# An antibody against a helix, a loop and strands of a SPOR domain

How do you grip a surface where positive charges, polar groups and small greasy side chains sit side by side? Charged and polar groups give up water when a partner covers them, and whatever replaces that water also has to fit. That was the problem posed by our target, a SPOR domain-containing protein from an unclassified Azospirillum. Every structure and outcome here is a computed prediction of binding, and none came from an assay.

The target sequence: RAAPAATPAPTPAVVGGSGGWRVQLASVRSEGEAAAEWRRLAGRHSDALGGLSMHVAKVDLGPKGVFYRVQGAGADEARAKSVCAQLRAQNVGCVVVRP

The starting antibody Fv: VH: EVQLQESGPSLVKPSQTLSLTCSVTGDSIRRYAWSWIRKFPGNKLEYMGYISGSGMTLYHPSLKSRISITRDTSKNQHYLQLSSVTTEDTATYYCANDALDYWGEGTLVTVSA VL: DIVLTQSPATLSVTPGDSVSLSCRASQSVSKFLHWYQQKSHESPRLLIKYISTLESGIPSRFSGSGSGTDFTLSINSVETEDFGMYFCQQGFDELYTFGGGTKLEIK

The predicted pose of the binder on its target:
């Protein structure tokens, strides 16, 4: 029986911890830029970022203005650390974000 | 091939701001993350922080109140500012890519009255 | 902070000797352990990345091994240009740290 095609497969559970950890990959000026940057990074680094989902956090930094933080969501602590270690070793910026 | 070169003053007085420039050739700084590392007398290396291609920064927690890493993509340069320096900030300062496989020549900065 | 402890602090050898330098991490750094050489008045030079991958242009007498928390840099038949400082560096935690170094010097 066809499962509803609109229901994507759930993100695999991350072994060794609770979800909710993220990796921050960029900080840009618009939602459109954030989506584009996620697609570029996730495509180029699919081995590190595969299985994570795009999360865009809007942040108001006062005098510096509004930014859109490009994040990969759905990791536990160990996965987030491993992803950032892998990306930074390839000279790509990455910051671990606690839940 | 990527090349990095530090520049700035070699002598800074206590309480002043240390300001260094890293000039990058051979690729655009928009592509990579760029780091500052310093080596104290006695051969202790300390990773100070980085700035990413999008301008995202990460700083050593002990320096967070005094450090600023910025960039100018039109000049292909990134910068280190360290405020309120003391003699304990005397070190050789290096810029590098954040993968730490390309390093500048280093510049010795002495903090002395 | 992940502390990297290098031993010995100084290693005095004659050219032609084979040596091993130790790096121990206070917690697992997975595969993100790298080795650097720094000679007097030079910048650090990456020798080995990811525990055992030799960087381009580095002589094959250098090798790395280990896992998790215990790592070794080996130099087979030390040459005179090998004398200097050797540092391990972990790239697992977002705050990168370096070991205190091992000085390789002529006996």
């Amino acid at each position: 029986r066809a499962a509803p095609a609109a229901t994507p497969a759930p993100t695999p559970a991350v072994v060794g911890g609770s979800g909710g950890w993220r990796v921050q990959l960029a900080s840009v000026r618009s939602e459109g830029e954030a989506a584009a940057e996620w697609r570029r990074l996730a495509g180029r680094h699919s081995d590190a970022l595969g299985g994570l989902s795009m999360h865009v956090a809007k942040v108001d930094l006062g005098p510096k203005g509004v930014f859109y933080r490009v994040q990969g969501a759905g990791a536990d602590e160990a996965r987030a650390k491993s992803v950032c270690a892998q990306l930074r070793a390839q000279n790509v910026g990455c910051v671990v974000v606690r839940p | 091939e990527v090349q990095l070169q530090e520049s700035g003053p070699s002598l800074v007085k206590p309480s002043q701001t240390l300001s260094l420039t890293c000039s990058v050739t051979g690729d655009s700084i928009r592509r990579y993350a760029w780091s500052w590392i310093r080596k104290f007398p006695g051969n202790k290396l300390e990773y100070m922080g980085y700035i990413s291609g999008s301008g995202m920064t990460l700083y050593h927690p002990s320096l967070k109140s005094r450090i600023s890493i910025t960039r100018d993509t039109s000049k292909n340069q990134h910068y280190l500012q360290l405020s309120s320096v003391t003699t304990e900030d005397t070190a050789t300062y290096y810029c590098a890519n954040d993968a730490l496989d390309y390093w500048g020549e280093g510049t010795l900065v002495t903090v002395s009255a | 902070d992940i502390v990297l402890t290098q031993s010995p602090a100084t290693l005095s050898v004659t050219p032609g000797d084979s040596v091993s330098l130790s790096c121990r991490a206070s917690q697992s750094v997975s595969k993100f352990l790298h080795w650097y050489q720094q000679k007097s008045h030079e910048s650090p030079r990456l020798l080995i990345k990811y525990i055992s991958t030799l960087e381009s242009g580095i002589p094959s007498r250098f090798s790395g091994s280990g896992s998790g928390t215990d790592f070794t840099l080996s130099i087979n038949s030390v040459e005179t240009e090998d004398f200097g400082m050797y540092f391990c560096q972990q790239g697992f935690d977002e705050l990168y740290t370096f070991g205190g170094g091992t000085k390789l010097e002529i006996k």

I'll write H: for the heavy chain and L: for the light chain, and leave target residues without a prefix. Numbering runs sequentially along each chain and follows no antibody scheme. A script chose the swaps, and each step was compared with the working design, the best one so far.

## Around R88 and N91

We began with A to W at position H:99 and F to W at position L:92. The alanine lay against A89 and N91, its backbone hydrogen-bonding to N91, while the phenylalanine rested on K81. The pair was predicted to reduce affinity greatly. No reliable binding arrangement emerged. A tryptophan may have been too bulky for the alanine's place, but we couldn't separate the swaps.

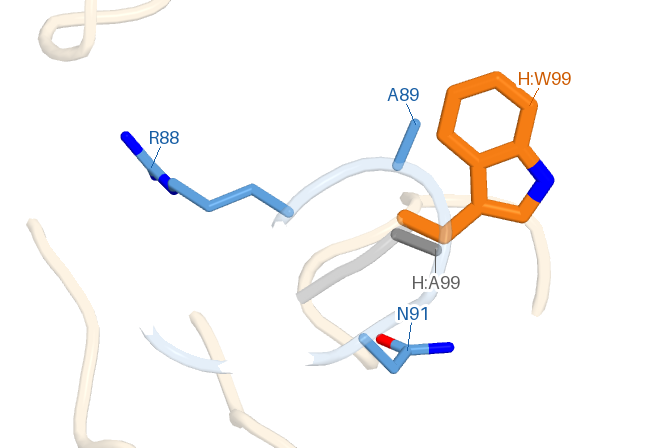
A to W at H:99 near R88, A89 and N91, with the old side chain gray, the new one orange and target residues blue. The close-ups each come from a single predicted structure, whose polar contacts are dashed; only those that persist from model to model count as bonds in the text.

Next came Y to G at position L:96, where the tyrosine leaned on R88 and hydrogen-bonded to it. Following this swap, the modelled complex was far less stable. Again the antibody found no convincing placement. Glycine probably removed support for the arginine and may have loosened the loop.

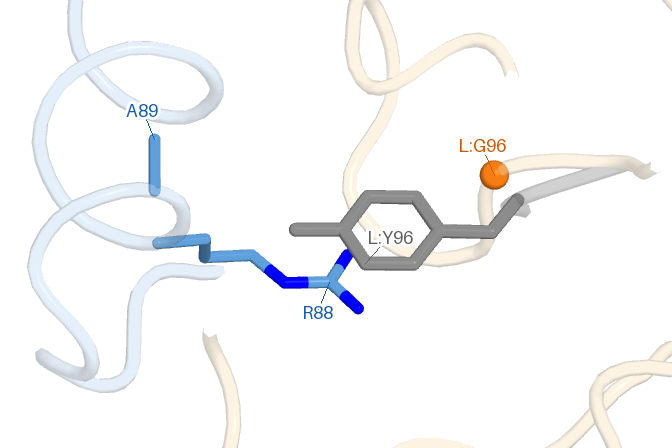
Y to G at L:96 near R88 and A89, with the variant laid onto the earlier design's pose.

Then we took Y to H at position H:32 with E to D at position L:94. The tyrosine touched N91; the glutamate hydrogen-bonded to the backbone of V96 and, through its own backbone, to R88. The predicted verdict was beneficial, and both swaps entered the working design. Those contacts survived, and the aspartate also settled against V96. Its shorter reach may have suited that strand, though neither swap could claim the credit alone.

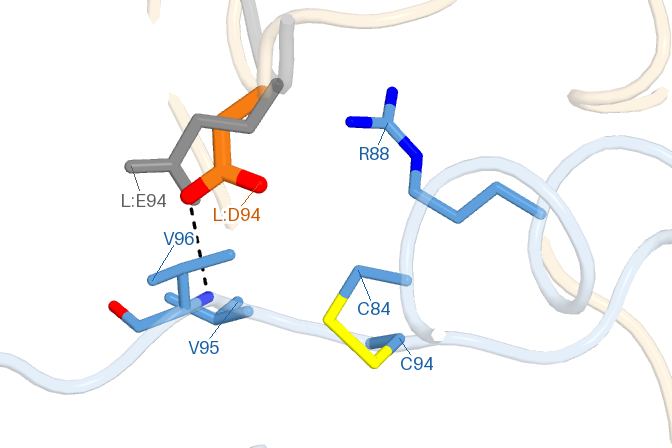
E to D at L:94 among C84, R88, C94, V95 and V96.

## The first two heavy-chain loops

The next step was R to E at position H:31, whose arginine sat close to another positive charge, R40. This was predicted to enhance affinity, and we carried it forward. The glutamate merely grazed N91 in this model, so the likely benefit was relief of repulsion, with an acid now near R40 and R44.

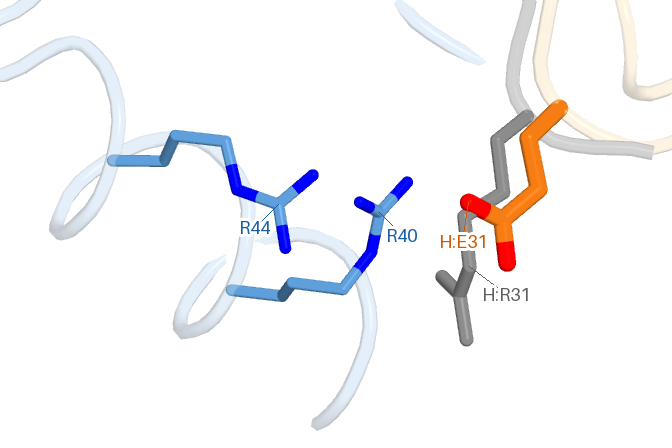
R to E at H:31 beside R40 and R44.

We then tried H to T at position H:32, where histidine lay against N91. Afterwards, the computed complex was about equally stable, so histidine stayed. Threonine also reached N91; elsewhere, L:D94 picked up V95 and L:Y50 let go of A89. Apparently this contact didn't require a ring.

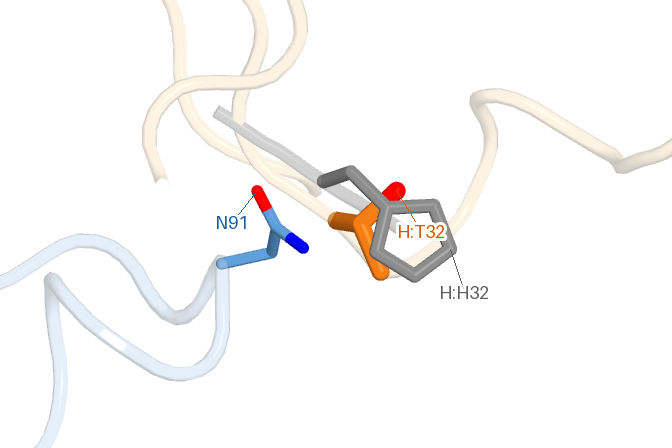
H to T at H:32 next to N91.

What about S to A at position H:54? The serine touched A26 and hydrogen-bonded to the backbone of S27. The prediction judged it detrimental. Alanine kept the A26 contact but had no hydroxyl for the bond, suggesting that this small polar link to the strand mattered.

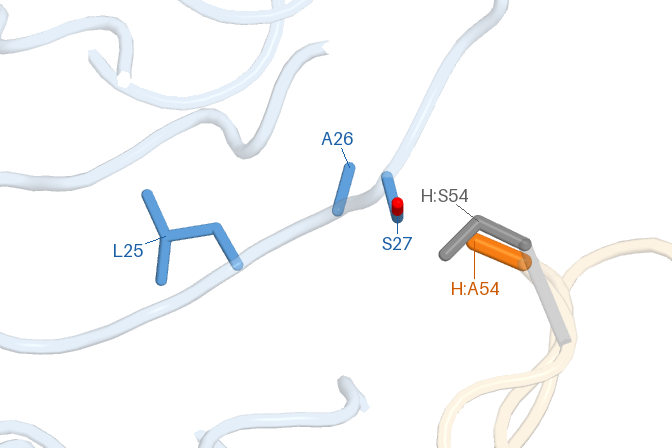
S to A at H:54 alongside L25, A26 and S27.

Nearby we made M to N at position H:56. Methionine stretched across Q24, L25, A26 and G93. Predicted affinity fell sharply. Asparagine reached only A26, and a short, polar side chain presumably couldn't cover the patch as a long, flexible, nonpolar one had.

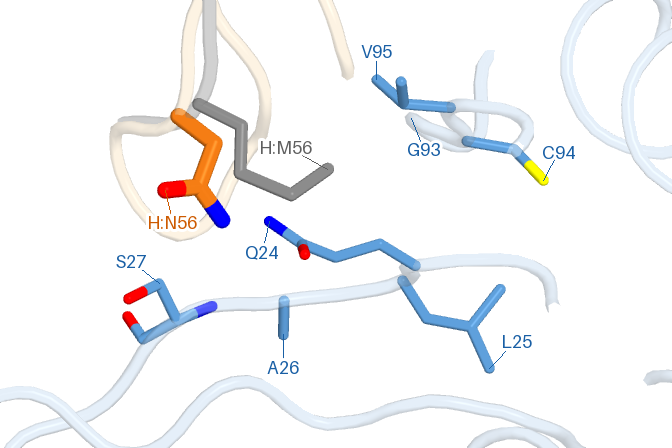
M to N at H:56 with Q24, L25, A26, S27, G93, C94 and V95.

## The third loop of each chain

That brought us to D to L at position H:98. The aspartate formed a salt bridge with R88, and its backbone hydrogen-bonded to N91. Following the swap, the modelled complex was more stable, and leucine joined the working design.

Leucine kept the backbone bond and nestled against R88 and N91. Meanwhile R88 gave up hydrogen bonds to H:Y47 and the L:D94 backbone, and gained others to the backbones of L:G91, L:F92 and L:D93. My reading is that the arginine turned its charged tip toward the light-chain loop while leucine supplied nonpolar packing. A salt bridge, then, needn't be the best use of a position.

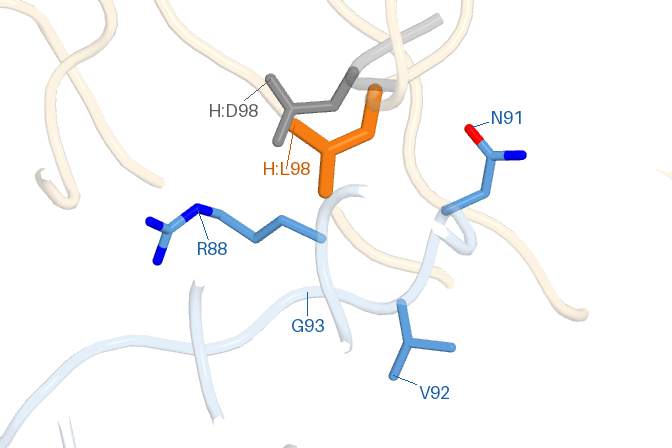
D to L at H:98 with R88, N91, V92 and G93.

Next was Y to F at position L:96, where tyrosine now simply rested on R88. The predicted effect was inconsequential, and we kept tyrosine. Phenylalanine held the same contact, although the L:G91 backbone bond to R88 disappeared. Set beside glycine, this suggested that having a substantial side chain mattered more than the hydroxyl.

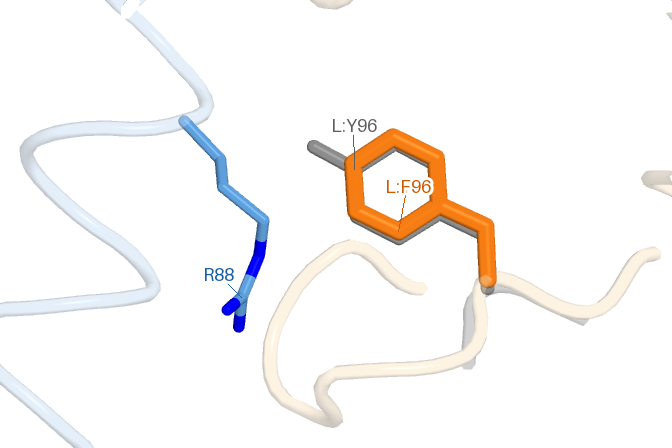
Y to F at L:96 beside R88.

We moved to F to A at position L:92. The ring lay on K81 and the backbone hydrogen-bonded to R88. This came out roughly affinity-neutral in the prediction and wasn't adopted. Alanine only brushed K81 and R88, so the lost contacts apparently contributed little.

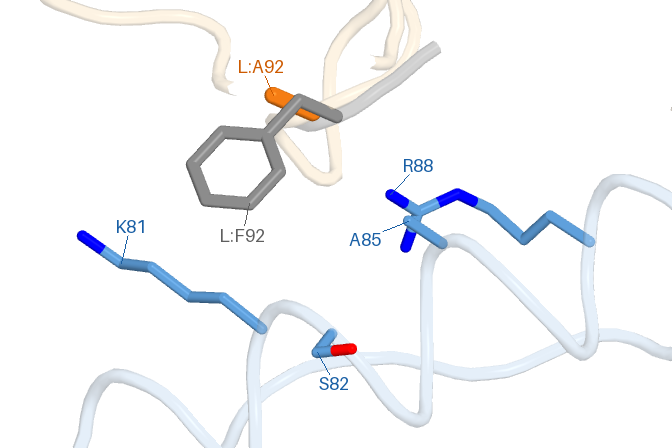
F to A at L:92 near K81, S82, A85 and R88.

Then came L to Y at position H:98, replacing the leucine that sat against R88 and N91 with a backbone bond to N91. The resulting complex was predicted to be far less stable. Yet tyrosine kept all that, hydrogen-bonded to R88 and reached V92 and G93. The contacts didn't explain the result; perhaps the ring crowded the space.

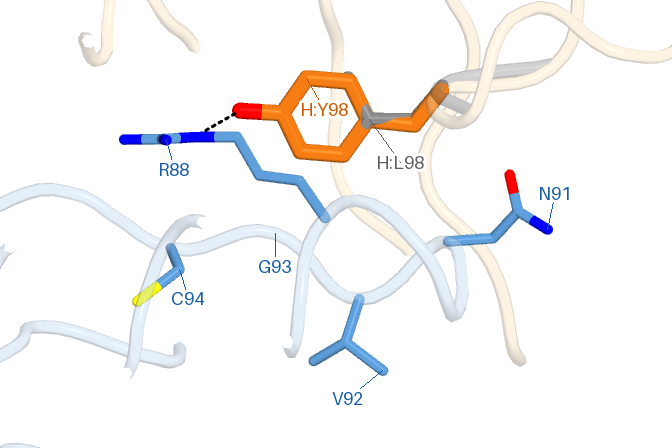
L to Y at H:98 with R88, N91, V92, G93 and C94.

From the same leucine, we tried L to P at position H:98. The computed verdict was detrimental. Proline touched N91 but lost the R88 packing and, lacking an amide hydrogen, the backbone bond. The H:A33 backbone link to N91 also went, while L:Y96 gained a hydrogen bond to R88. The weakened hold on N91 was a plausible cause.

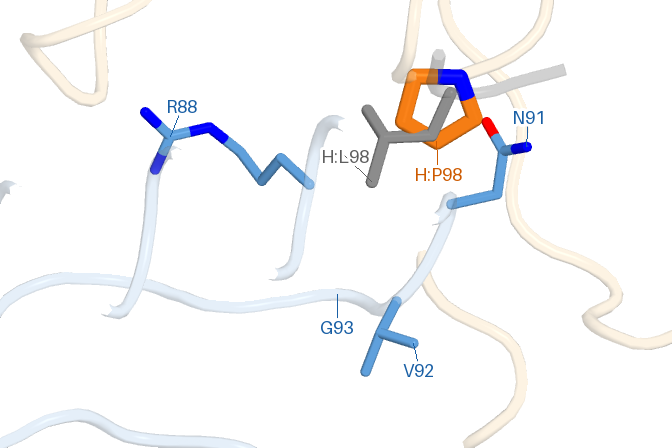
L to P at H:98 with R88, N91, V92 and G93.

Across the interface we made D to T at position L:93, whose backbone hydrogen-bonded to R88. The swap was predicted to reduce affinity. Threonine retained that bond, but H:N97 lost one to N91. The local contacts offered no explanation, though removing a negative charge near a positive surface may have contributed.

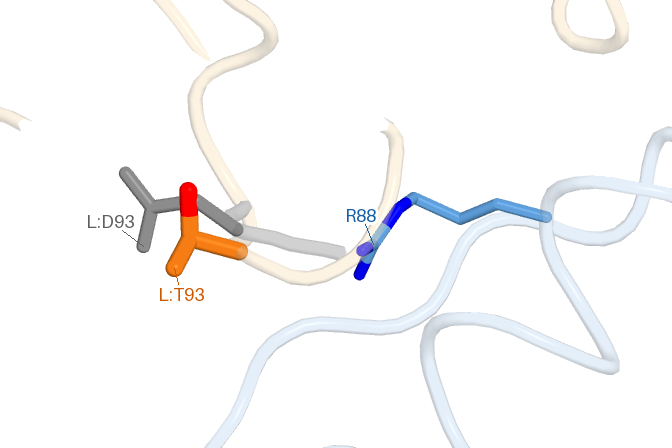
D to T at L:93 near R88.

## The second loop of each chain

Now consider S to K at position H:52, where serine just skimmed G93. With lysine, the modelled complex was much less stable. It hydrogen-bonded to the L25 backbone, but the antibody shifted, breaking the H:S54 bond to S27, the H:N97 bond to N91 and a salt bridge that H:E31 had by then formed with R44. There was probably too little room.

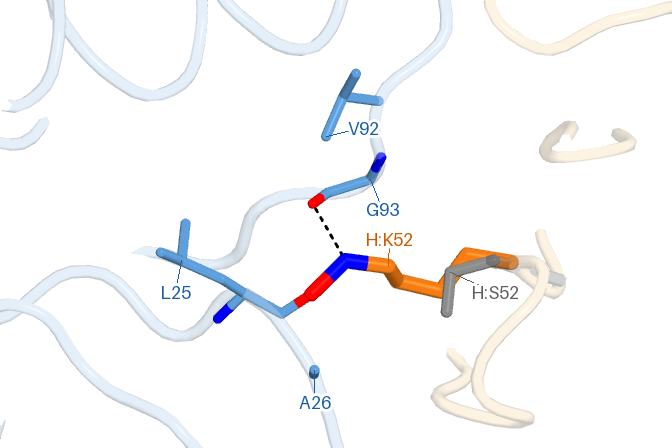
S to K at H:52 near L25, A26, V92 and G93.

Another step combined S to L at position H:52 with Y to F at position L:50. The old residues made only glancing contact, with G93 and A89 respectively. The prediction rated the pair detrimental. Leucine pressed on G93, phenylalanine on Q86 and A89, and other contacts appeared, including a hydrogen bond from L:K31 to Q86. However, H:H32 and H:A33 lost N91, and H:E31 lost R44. Bulk at H:52 may again have interfered, but this step didn't isolate it.

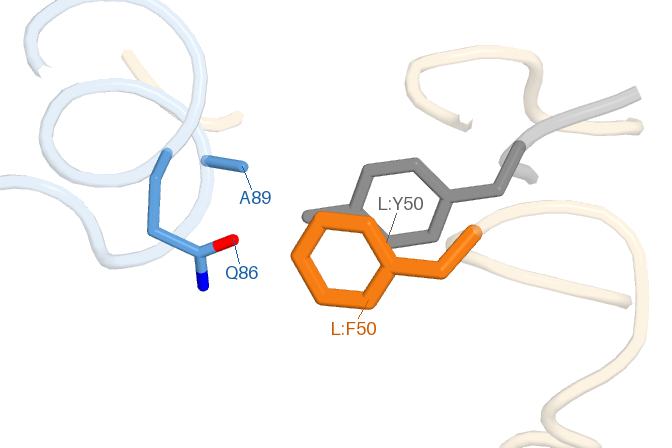
Y to F at L:50 near Q86 and A89.

We also paired Y to M at position H:50 with Y to L at position L:96. The heavy-chain tyrosine covered G93 and hydrogen-bonded to the C94 backbone; the light-chain one rested on R88. Predicted affinity was about unchanged, so both tyrosines stayed. Methionine lightly touched G93, C94 and V95, and leucine scarcely met R88. A new salt bridge between H:E31 and R40 may have offset the looser packing.

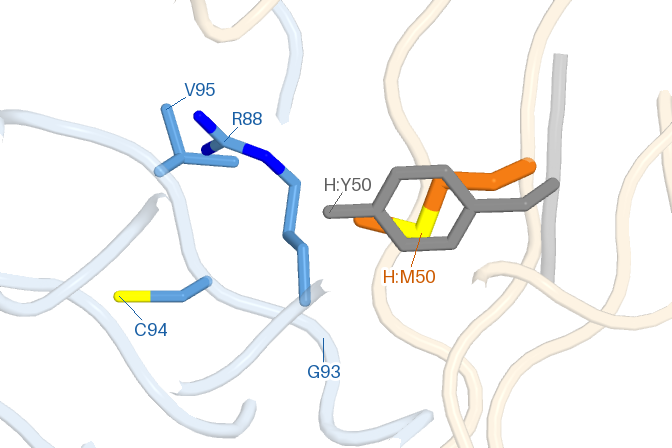
Y to M at H:50 with R88, G93, C94 and V95.

## The whole interface

The best design overall was this one: VH: EVQLQESGPSLVKPSQTLSLTCSVTGDSIREHAWSWIRKFPGNKLEYMGYISGSGMTLYHPSLKSRISITRDTSKNQHYLQLSSVTTEDTATYYCANLALDYWGEGTLVTVSA VL: DIVLTQSPATLSVTPGDSVSLSCRASQSVSKFLHWYQQKSHESPRLLIKYISTLESGIPSRFSGSGSGTDFTLSINSVETEDFGMYFCQQGFDDLYTFGGGTKLEIK

It carried H:E31, H:H32, H:L98 and L:D94, and was predicted to bind far better than the start, with a confidently modelled interface.

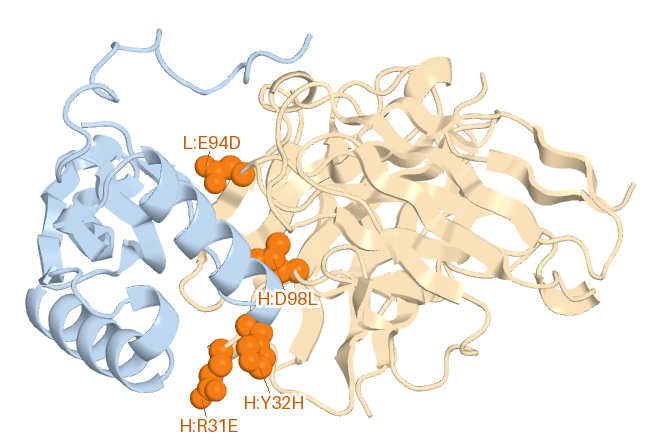
The whole final complex, with the target pale blue, the binder pale orange and side chains that differ from the start as orange spheres.

So what did this target want? The predictions favored surrounding R88 with light-chain backbone from L:91 to L:93, a salt bridge from L:D94 and a medium-sized nonpolar side chain at H:98. They favored holding N91 through H:N97 and the backbones of H:33, H:98 and H:99. Along the strand, they preferred methionine's nonpolar reach at H:56 and serine's hydroxyl at H:54, along with acids at H:31, near R40 and R44, and at L:93.

There was latitude at H:32 and L:92, and at L:96 provided a sizeable side chain remained. The predictions argued against arginine at H:31, glycine at L:96, tyrosine or proline at H:98, and bulk at H:52 and possibly H:99, even where a larger residue added contacts.